Recognition of HigA by a nanobody

A methionine, one of two set close together on a strand, lay at the heart of the site that a nanobody was modeled to occupy on killer suppression protein HigA from Alphaproteobacteria. All structures and binding effects described here were computed, and none was tested by experiment.

Target: MELSFANAAIEKLCSNEREMKRRYGNDGARKLKTRLSELDAADRVGDLAAGNPHQLTGDLAGQYSLRLNGGNRLILAPVPPVPRAEDGSIAWAMVEHVMIMEIGDYHD

Starting nanobody: EVQLVESGGGLVQAGGSLRLSCAASGFTYPIYAIYWYRQAPGKEREWVAAIYSTGETDYADSVKGRFTISRDNSKNTVYLQMNSLKPEDTAVYYCNVLAGTGRFGFGEYWGQGTQVTVSS

In silico complex, binder last:
Amino acid sequence: MELSFANAAIEKLCSNEREMKRRYGNDGARKLKTRLSELDAADRVGDLAAGNPHQLTGDLAGQYSLRLNGGNRLILAPVPPVPRAEDGSIAWAMVEHVMIMEIGDYHD
Amino acid sequence: EVQLVESGGGLVQAGGSLRLSCAASGFTYPIYAIYWYRQAPGKEREWVAAIYSTGETDYADSVKGRFTISRDNSKNTVYLQMNSLKPEDTAVYYCNVLAGTGRFGFGEYWGQGTQVTVSS
Repeated sequence: MELSFANAAIEKLCSNEREMKRRYGNDGARKLKTRLSELDAADRVGDLAAGNPHQLTGDLAGQYSLRLNGGNRLILAPVPPVPRAEDGSIAWAMVEHVMIMEIGDYHD
Repeated sequence: EVQLVESGGGLVQAGGSLRLSCAASGFTYPIYAIYWYRQAPGKEREWVAAIYSTGETDYADSVKGRFTISRDNSKNTVYLQMNSLKPEDTAVYYCNVLAGTGRFGFGEYWGQGTQVTVSS
């Protein structure tokens, strides 16, 4: 699916393996690269959920994340046009373009 | 306190122009994106335009070439310049902000909207 980045720092991090290794170590960098490749290859978020259900965590007020190593997560937001259910919630299974909002550790 | 205040709506003849403003204030955490949406009576709210913190912009097909989204970095204000307006552009226009929350994740914030009416 199409990927966008919330800011220049996140874009640089996601495109620069040396920066990934500095932040997360060799194992964390490898896992981040794998998650980015899985996102890039999938047509929509629903396809990720079908293939990797334990890697996705939904419903932080309608937000989705992908597990990395340890407590690290990749936070996703939908990029317009945002598919919505009748109740106004995001129809995540139909999302085809995501923004990478944050890459963080809950234990920071 | 977070506030989103839209302004600049009104009545305009077809072919005319309007400039909408969205003033964002009270945000403690970074704003990642600002969007314009619109909702006509009896229709679903639809996305119109986006501007990201990277400076990138994007538009719905129905408004490409007629609408321009821009940002005044000094005032934390986003504009929608609407040219060559058509009656089908008649709607309430909403500002929508995607920002950090101080927790892991993001918050989605909506303004109250501004009415745009395009007469034939």

Residues are numbered sequentially along each chain, without an antibody numbering scheme. At the start, the binder's Y52 and Y32 covered the target's M99 and M101, its Y35 and W47 met a proline-rich loop, and CDR3 made backbone hydrogen bonds to the target's Q63 and E102. Each mutant was built on and compared with the template, the best design up to that point.

(1) Y35->S altered a CDR1 tyrosine that rested against the target's P80. Binding was evaluated computationally, and the substitution hurt it severely. No reliable pose emerged. Aromatic rings stack well on proline, and serine was probably too short to supply that surface.

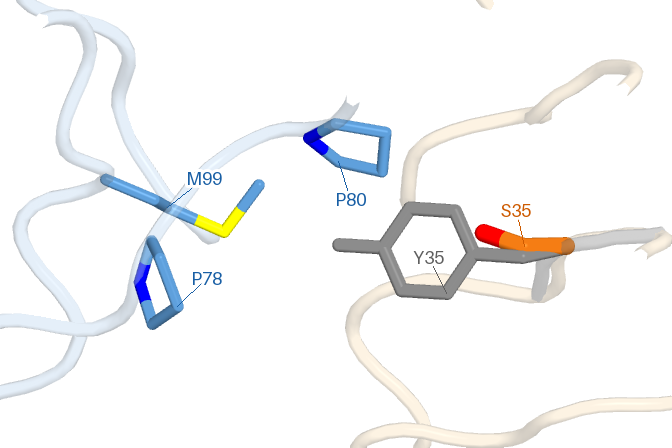
Y35->S overlaid on the template's pose near target P78, P80 and M99, with the old side chain gray, the new one orange and target residues blue. Only one of the repeated predictions is pictured each time, with dashes for its possible hydrogen bonds; only those that persist from model to model count as bonds in the text.

(2) G107->D added a side chain to a CDR3 glycine with no lasting target contact. The predicted consequence was greatly weakened binding. The mutant could not be placed with confidence. Lost contacts did not explain this, though the loop may have needed glycine's conformational freedom.

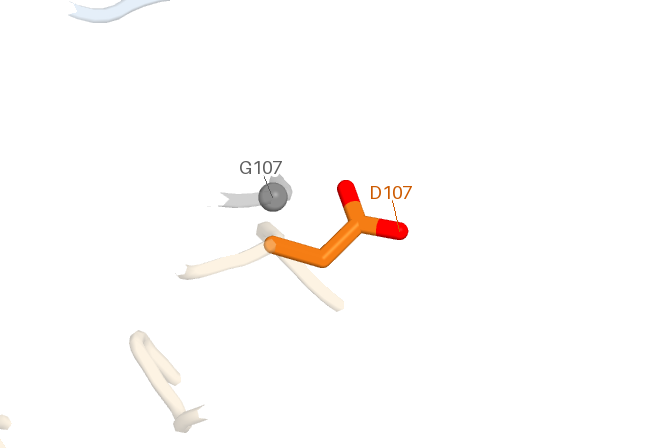
G107->D, with no target residue close enough to be drawn.

(3) G105->P replaced a CDR3 glycine whose backbone hydrogen-bonded to the target's E102. The mutant was expected to fall short of the template in binding. Its pose was uncertain. Proline lacks an amide hydrogen and restricts the backbone, and either feature could have disrupted the bond.

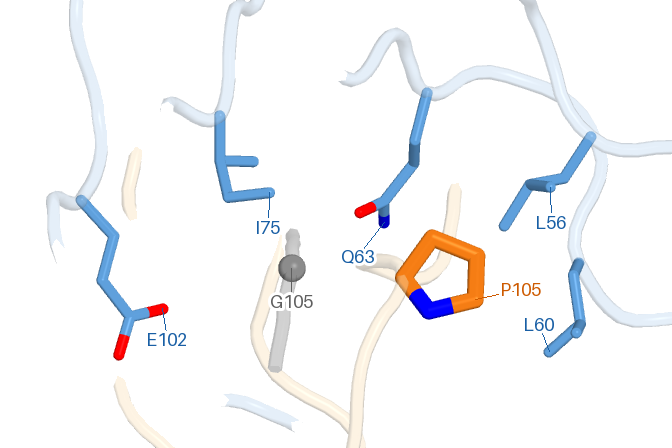
G105->P near target L56, L60, Q63, I75 and E102.

(4) Y52->L exchanged the CDR2 ring lying on the target's M99 for a branched aliphatic group. This binder was predicted to hold the target more tightly, and it became the template. Leucine kept the M99 contact while the pose shifted. The binder's E56 gained a hydrogen bond to target S4 but approached the like-charged E2, and the binder's E108 lost its salt bridge to target R84. A smaller nonpolar side chain may have let CDR2 settle more comfortably.

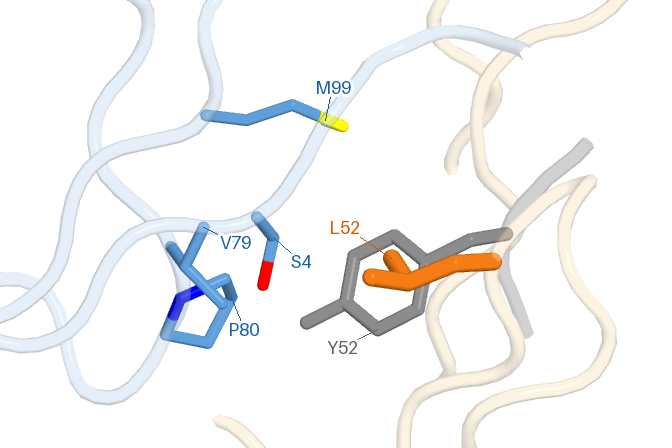
Y52->L near target S4, V79, P80 and M99.

(5) L52->K put a positive charge in place of the leucine on the target's M99. Swapping it in left a much weaker predicted binder. Lysine still lay against M99 and hydrogen-bonded to target S4, while the binder's E56 lost both its S4 bond and its proximity to E2. The new bond apparently did not repay the cost of holding a charge beside methionine.

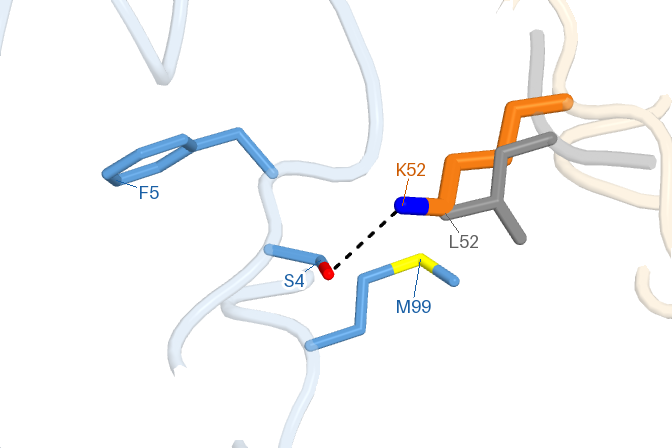
L52->K near target S4, F5 and M99.

(6) A33->S + L98->A changed a CDR1 alanine that grazed the target's M99 and a CDR3 leucine that grazed A77 and M99. With both adopted, the modeled binder held the target far more loosely. No dependable pose was found. Added polarity or lost nonpolar bulk could have been responsible, and this mutant did not separate them.

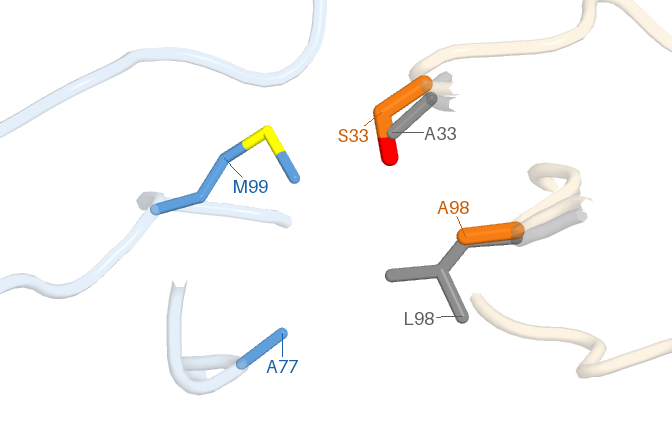
A33->S + L98->A overlaid on the template's pose near target A77 and M99.

(7) Y32->W enlarged the CDR1 ring that sat against the target's A6 and M101. Evaluation in the model showed that it hurt binding badly. The complex had no trustworthy arrangement, perhaps because indole was too broad for a space that suited tyrosine.

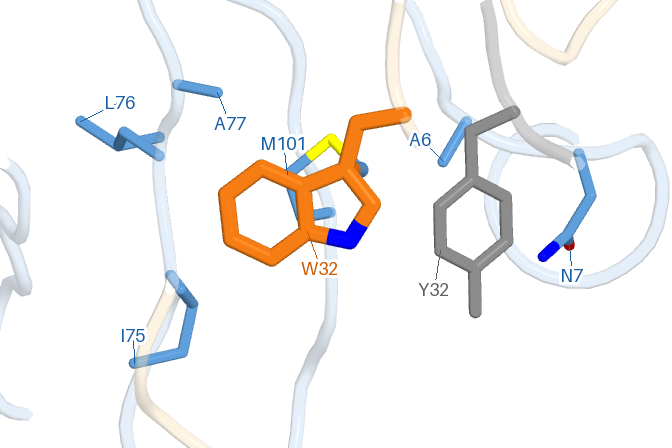
Y32->W near target A6, N7, I75, L76, A77 and M101.

(8) Y35->F + F104->Y removed a hydroxyl from the ring on the target's P80 and added one to a CDR3 ring touching target L60, R73, I75, E102, G104, D105 and Y106. The computed consequence was sharply weakened binding. The pose was unresolved, and the loss could not be assigned to either hydroxyl.

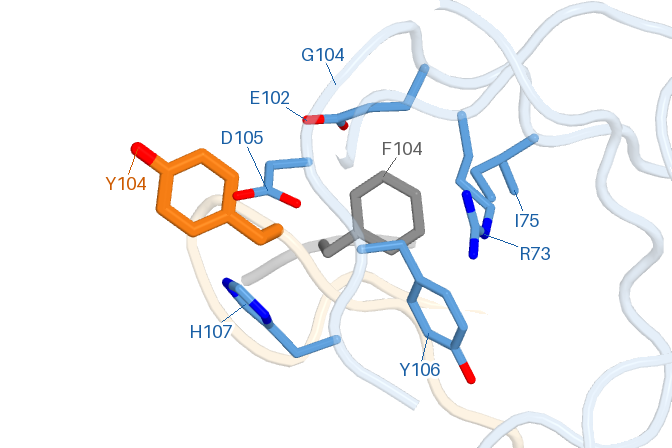
F104->Y near target R73, I75, E102, G104, D105, Y106 and H107.

(9) L52->R + L98->N introduced polar groups at one leucine resting on the target's M99 and another brushing A77 and M99. The mutant was expected to fall far short of the template. It gave no convincing pose. The result agreed with lysine's poor showing at position 52, although asparagine could also have contributed.

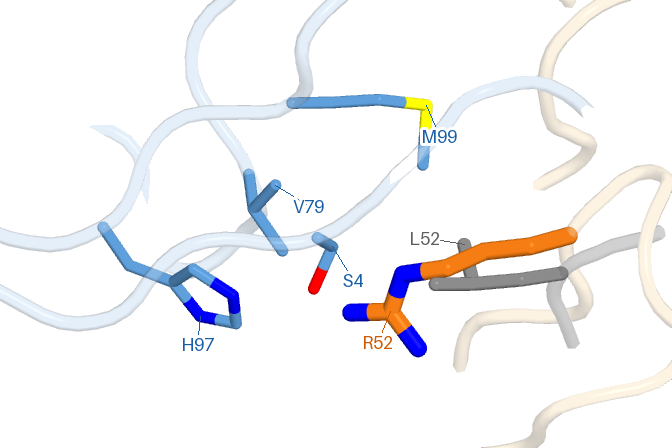
L52->R near target S4, V79, H97 and M99.

(10) A33->S, now alone, added a hydroxyl to the alanine at the edge of the target's M99. This binder was predicted to hold the target much more loosely. No pose was well supported. Serine therefore sufficed for a loss like that of mutant 6, possibly because its hydroxyl lacked a partner in nonpolar surroundings.

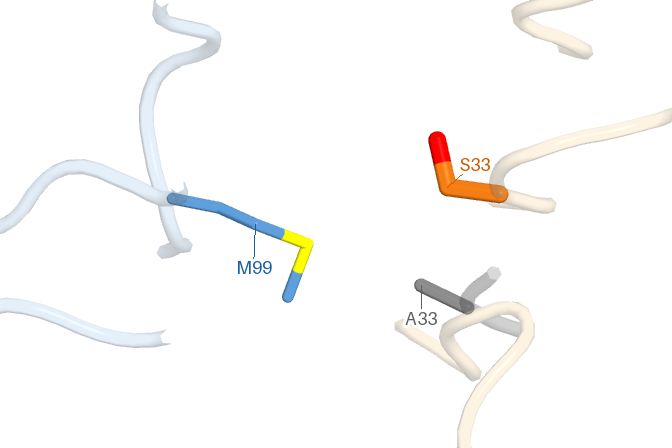
A33->S beside target M99.

(11) Y35->F + L98->W removed the hydroxyl from the ring on the target's P80 and enlarged the leucine skimming A77 and M99. The pair left a far weaker binder in the prediction. Placement was again uncertain. Tryptophan may have crowded the interface, but Y35->F, shared with mutant 8, was also suspect.

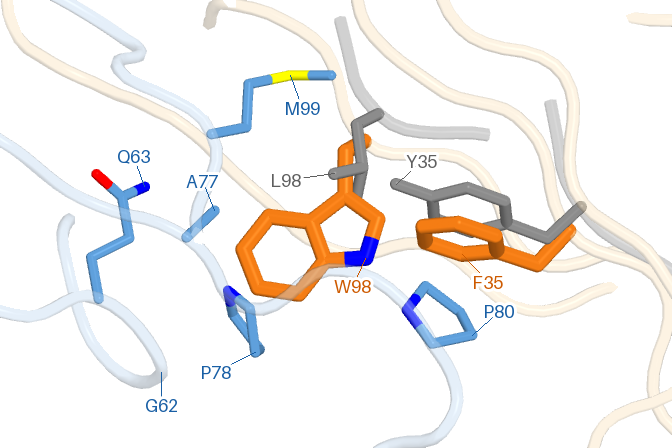
Y35->F + L98->W near target G62, Q63, A77, P78, P80 and M99.

(12) F104->R + F106->Y altered two CDR3 rings. The first had spread across the target from L60 and I75 to Y106, and the second touched Q63, A77 and M101 while bonding to Q63 through its backbone. With these adopted, the binder was computed to bind more tightly and became the template. R104 gave up most of the ring's contacts but stayed on target Y106 and formed a salt bridge with target D108. The binder's Y106 kept its predecessor's contacts and added a hydrogen bond to the backbone of target G62. Either polar interaction could have accounted for the gain.

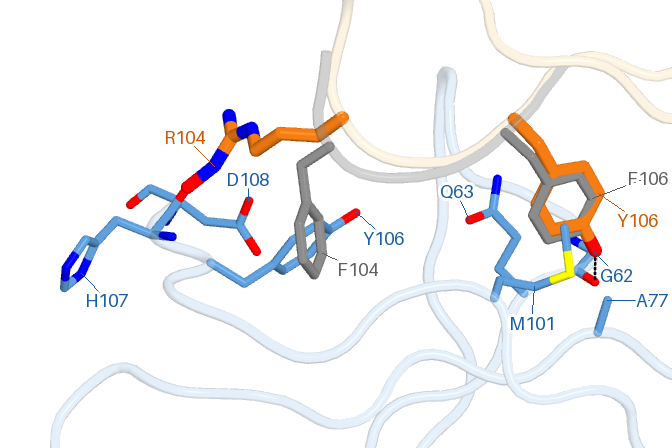
F104->R + F106->Y near target G62, Q63, A77, M101, Y106, H107 and D108.

(13) G100->P constrained a CDR3 glycine that made no persistent target contact. When binding was modeled, the substitution hurt it greatly. No credible pose remained, suggesting that proline prevented the loop from taking its binding shape.

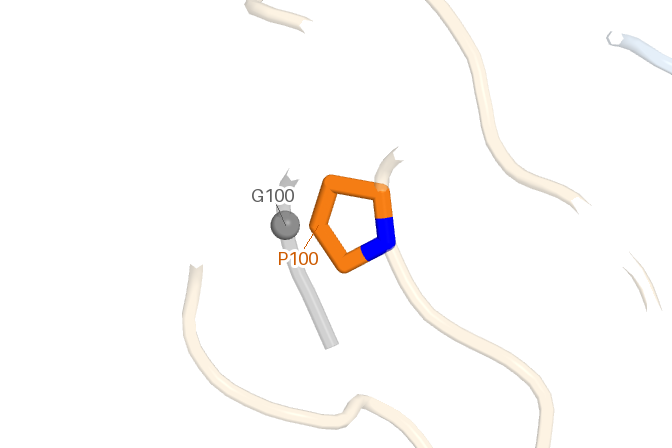
G100->P, with no target residue within drawing range.

(14) I34->T placed a smaller, more polar side chain at a CDR1 position with no steady hold on the target. The predicted consequence was strengthened binding, and this mutant became the template. Threonine made no steady contact either, so contacts did not explain the gain. An indirect effect on the neighboring Y32 and Y35 was possible.

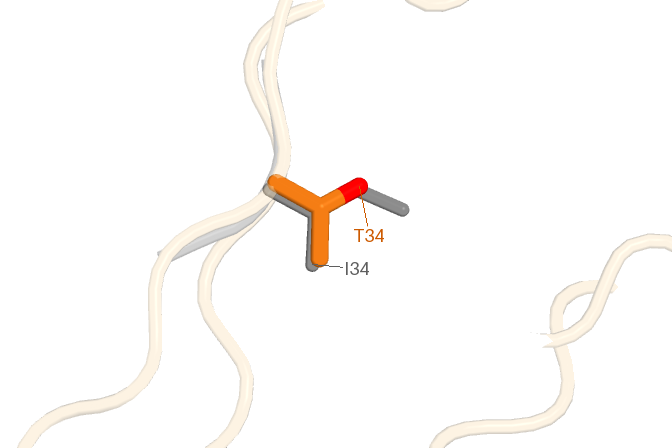
I34->T, with no target residue near enough to be shown.

(15) Y32->P removed the CDR1 aromatic ring from the target's A6 and M101. The mutant was expected to bind far less well than the template. No firm pose was obtained. Together with the tryptophan result, this suggested that the position depended on tyrosine's particular size and shape.

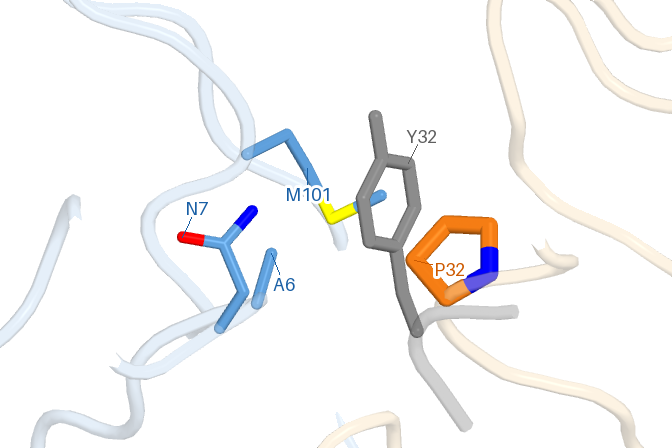
Y32->P near target A6, N7 and M101.

(16) G105->P revisited, on the current template, the glycine whose backbone bonded to the target's E102. This binder was predicted to hold the target far more loosely. Proline lay against target Q63, I75 and Y106, but the E102 bond was gone. The added packing apparently could not replace that backbone interaction.

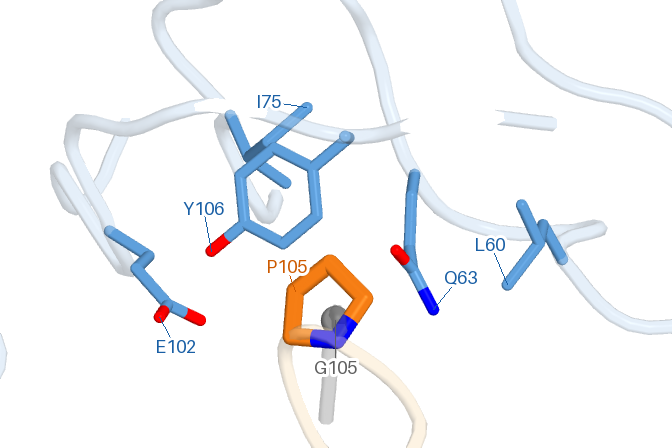
G105->P near target L60, Q63, I75, E102 and Y106.

(17) Y35->W + E56->D enlarged the ring on the target's P80 and shortened the CDR2 glutamate that bonded to S4 near E2. Swapping them in left a much weaker modeled binder. Tryptophan still met P80, but aspartate had no stable contact, and the binder's L52 and T54 lost their packing on target M99 and N7. The larger ring or the shorter acid may have loosened CDR2.

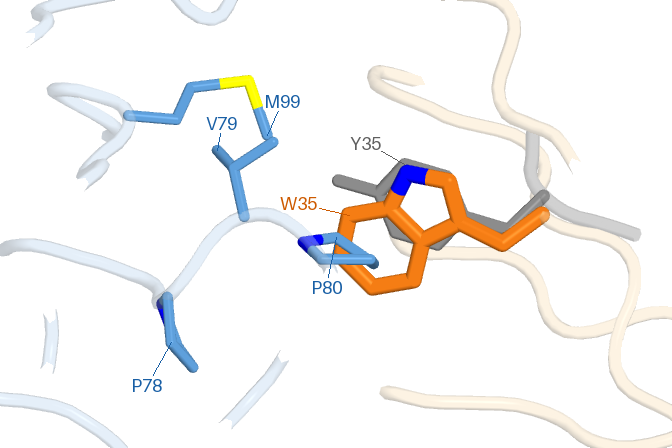
Y35->W near target P78, V79, P80 and M99.

The best design was mutant 14, which carried I34->T + Y52->L + F104->R + F106->Y. It was predicted to bind far better than the starting nanobody, with moderate confidence in its interface.

Final nanobody: EVQLVESGGGLVQAGGSLRLSCAASGFTYPIYATYWYRQAPGKEREWVAAILSTGETDYADSVKGRFTISRDNSKNTVYLQMNSLKPEDTAVYYCNVLAGTGRRGYGEYWGQGTQVTVSS

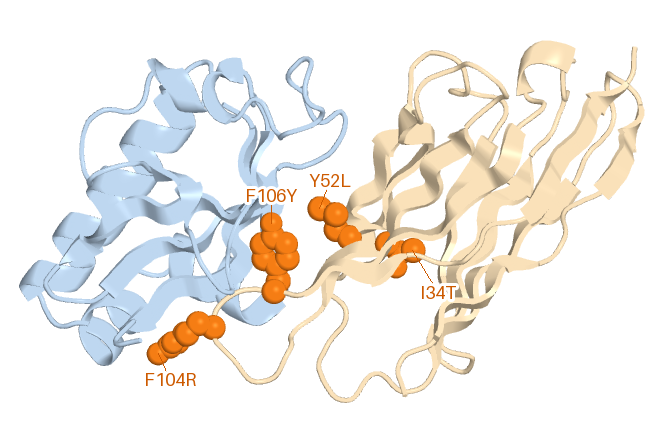
The final complex, with the target pale blue, the binder pale orange and side chains that differ from the start as orange spheres.

The predictions favored nonpolar cover of the right size over the target's methionines: binder L52 on M99, and Y32, L98 and Y106 on M101. They also favored aromatic rings on the target's prolines, with binder Y35 on P80 and W47 on P80 and P81. Every mutant that altered Y32 or Y35 fared worse, although only serine was tried alone at position 35.

Polar contacts surrounded this core. In CDR2, S53 bonded to the backbone of target A6 and E56 to S4, while T54 lay against N7. In CDR3, the backbones of G105 and Y106 bonded to target E102 and Q63, and R103 paired with target D59. Arginine at 104 and tyrosine at 106 were favored as a pair, although the bonds to target D108 and G62 did not persist in the final model, where R104 rested on target Y106 and bonded to the backbone of D105. Threonine was preferred to isoleucine at binder position 34, for reasons that remained unclear.

The predictions argued against a positive charge at binder position 52, a hydroxyl at 33, proline in place of G100 or G105, and aspartate in place of G107.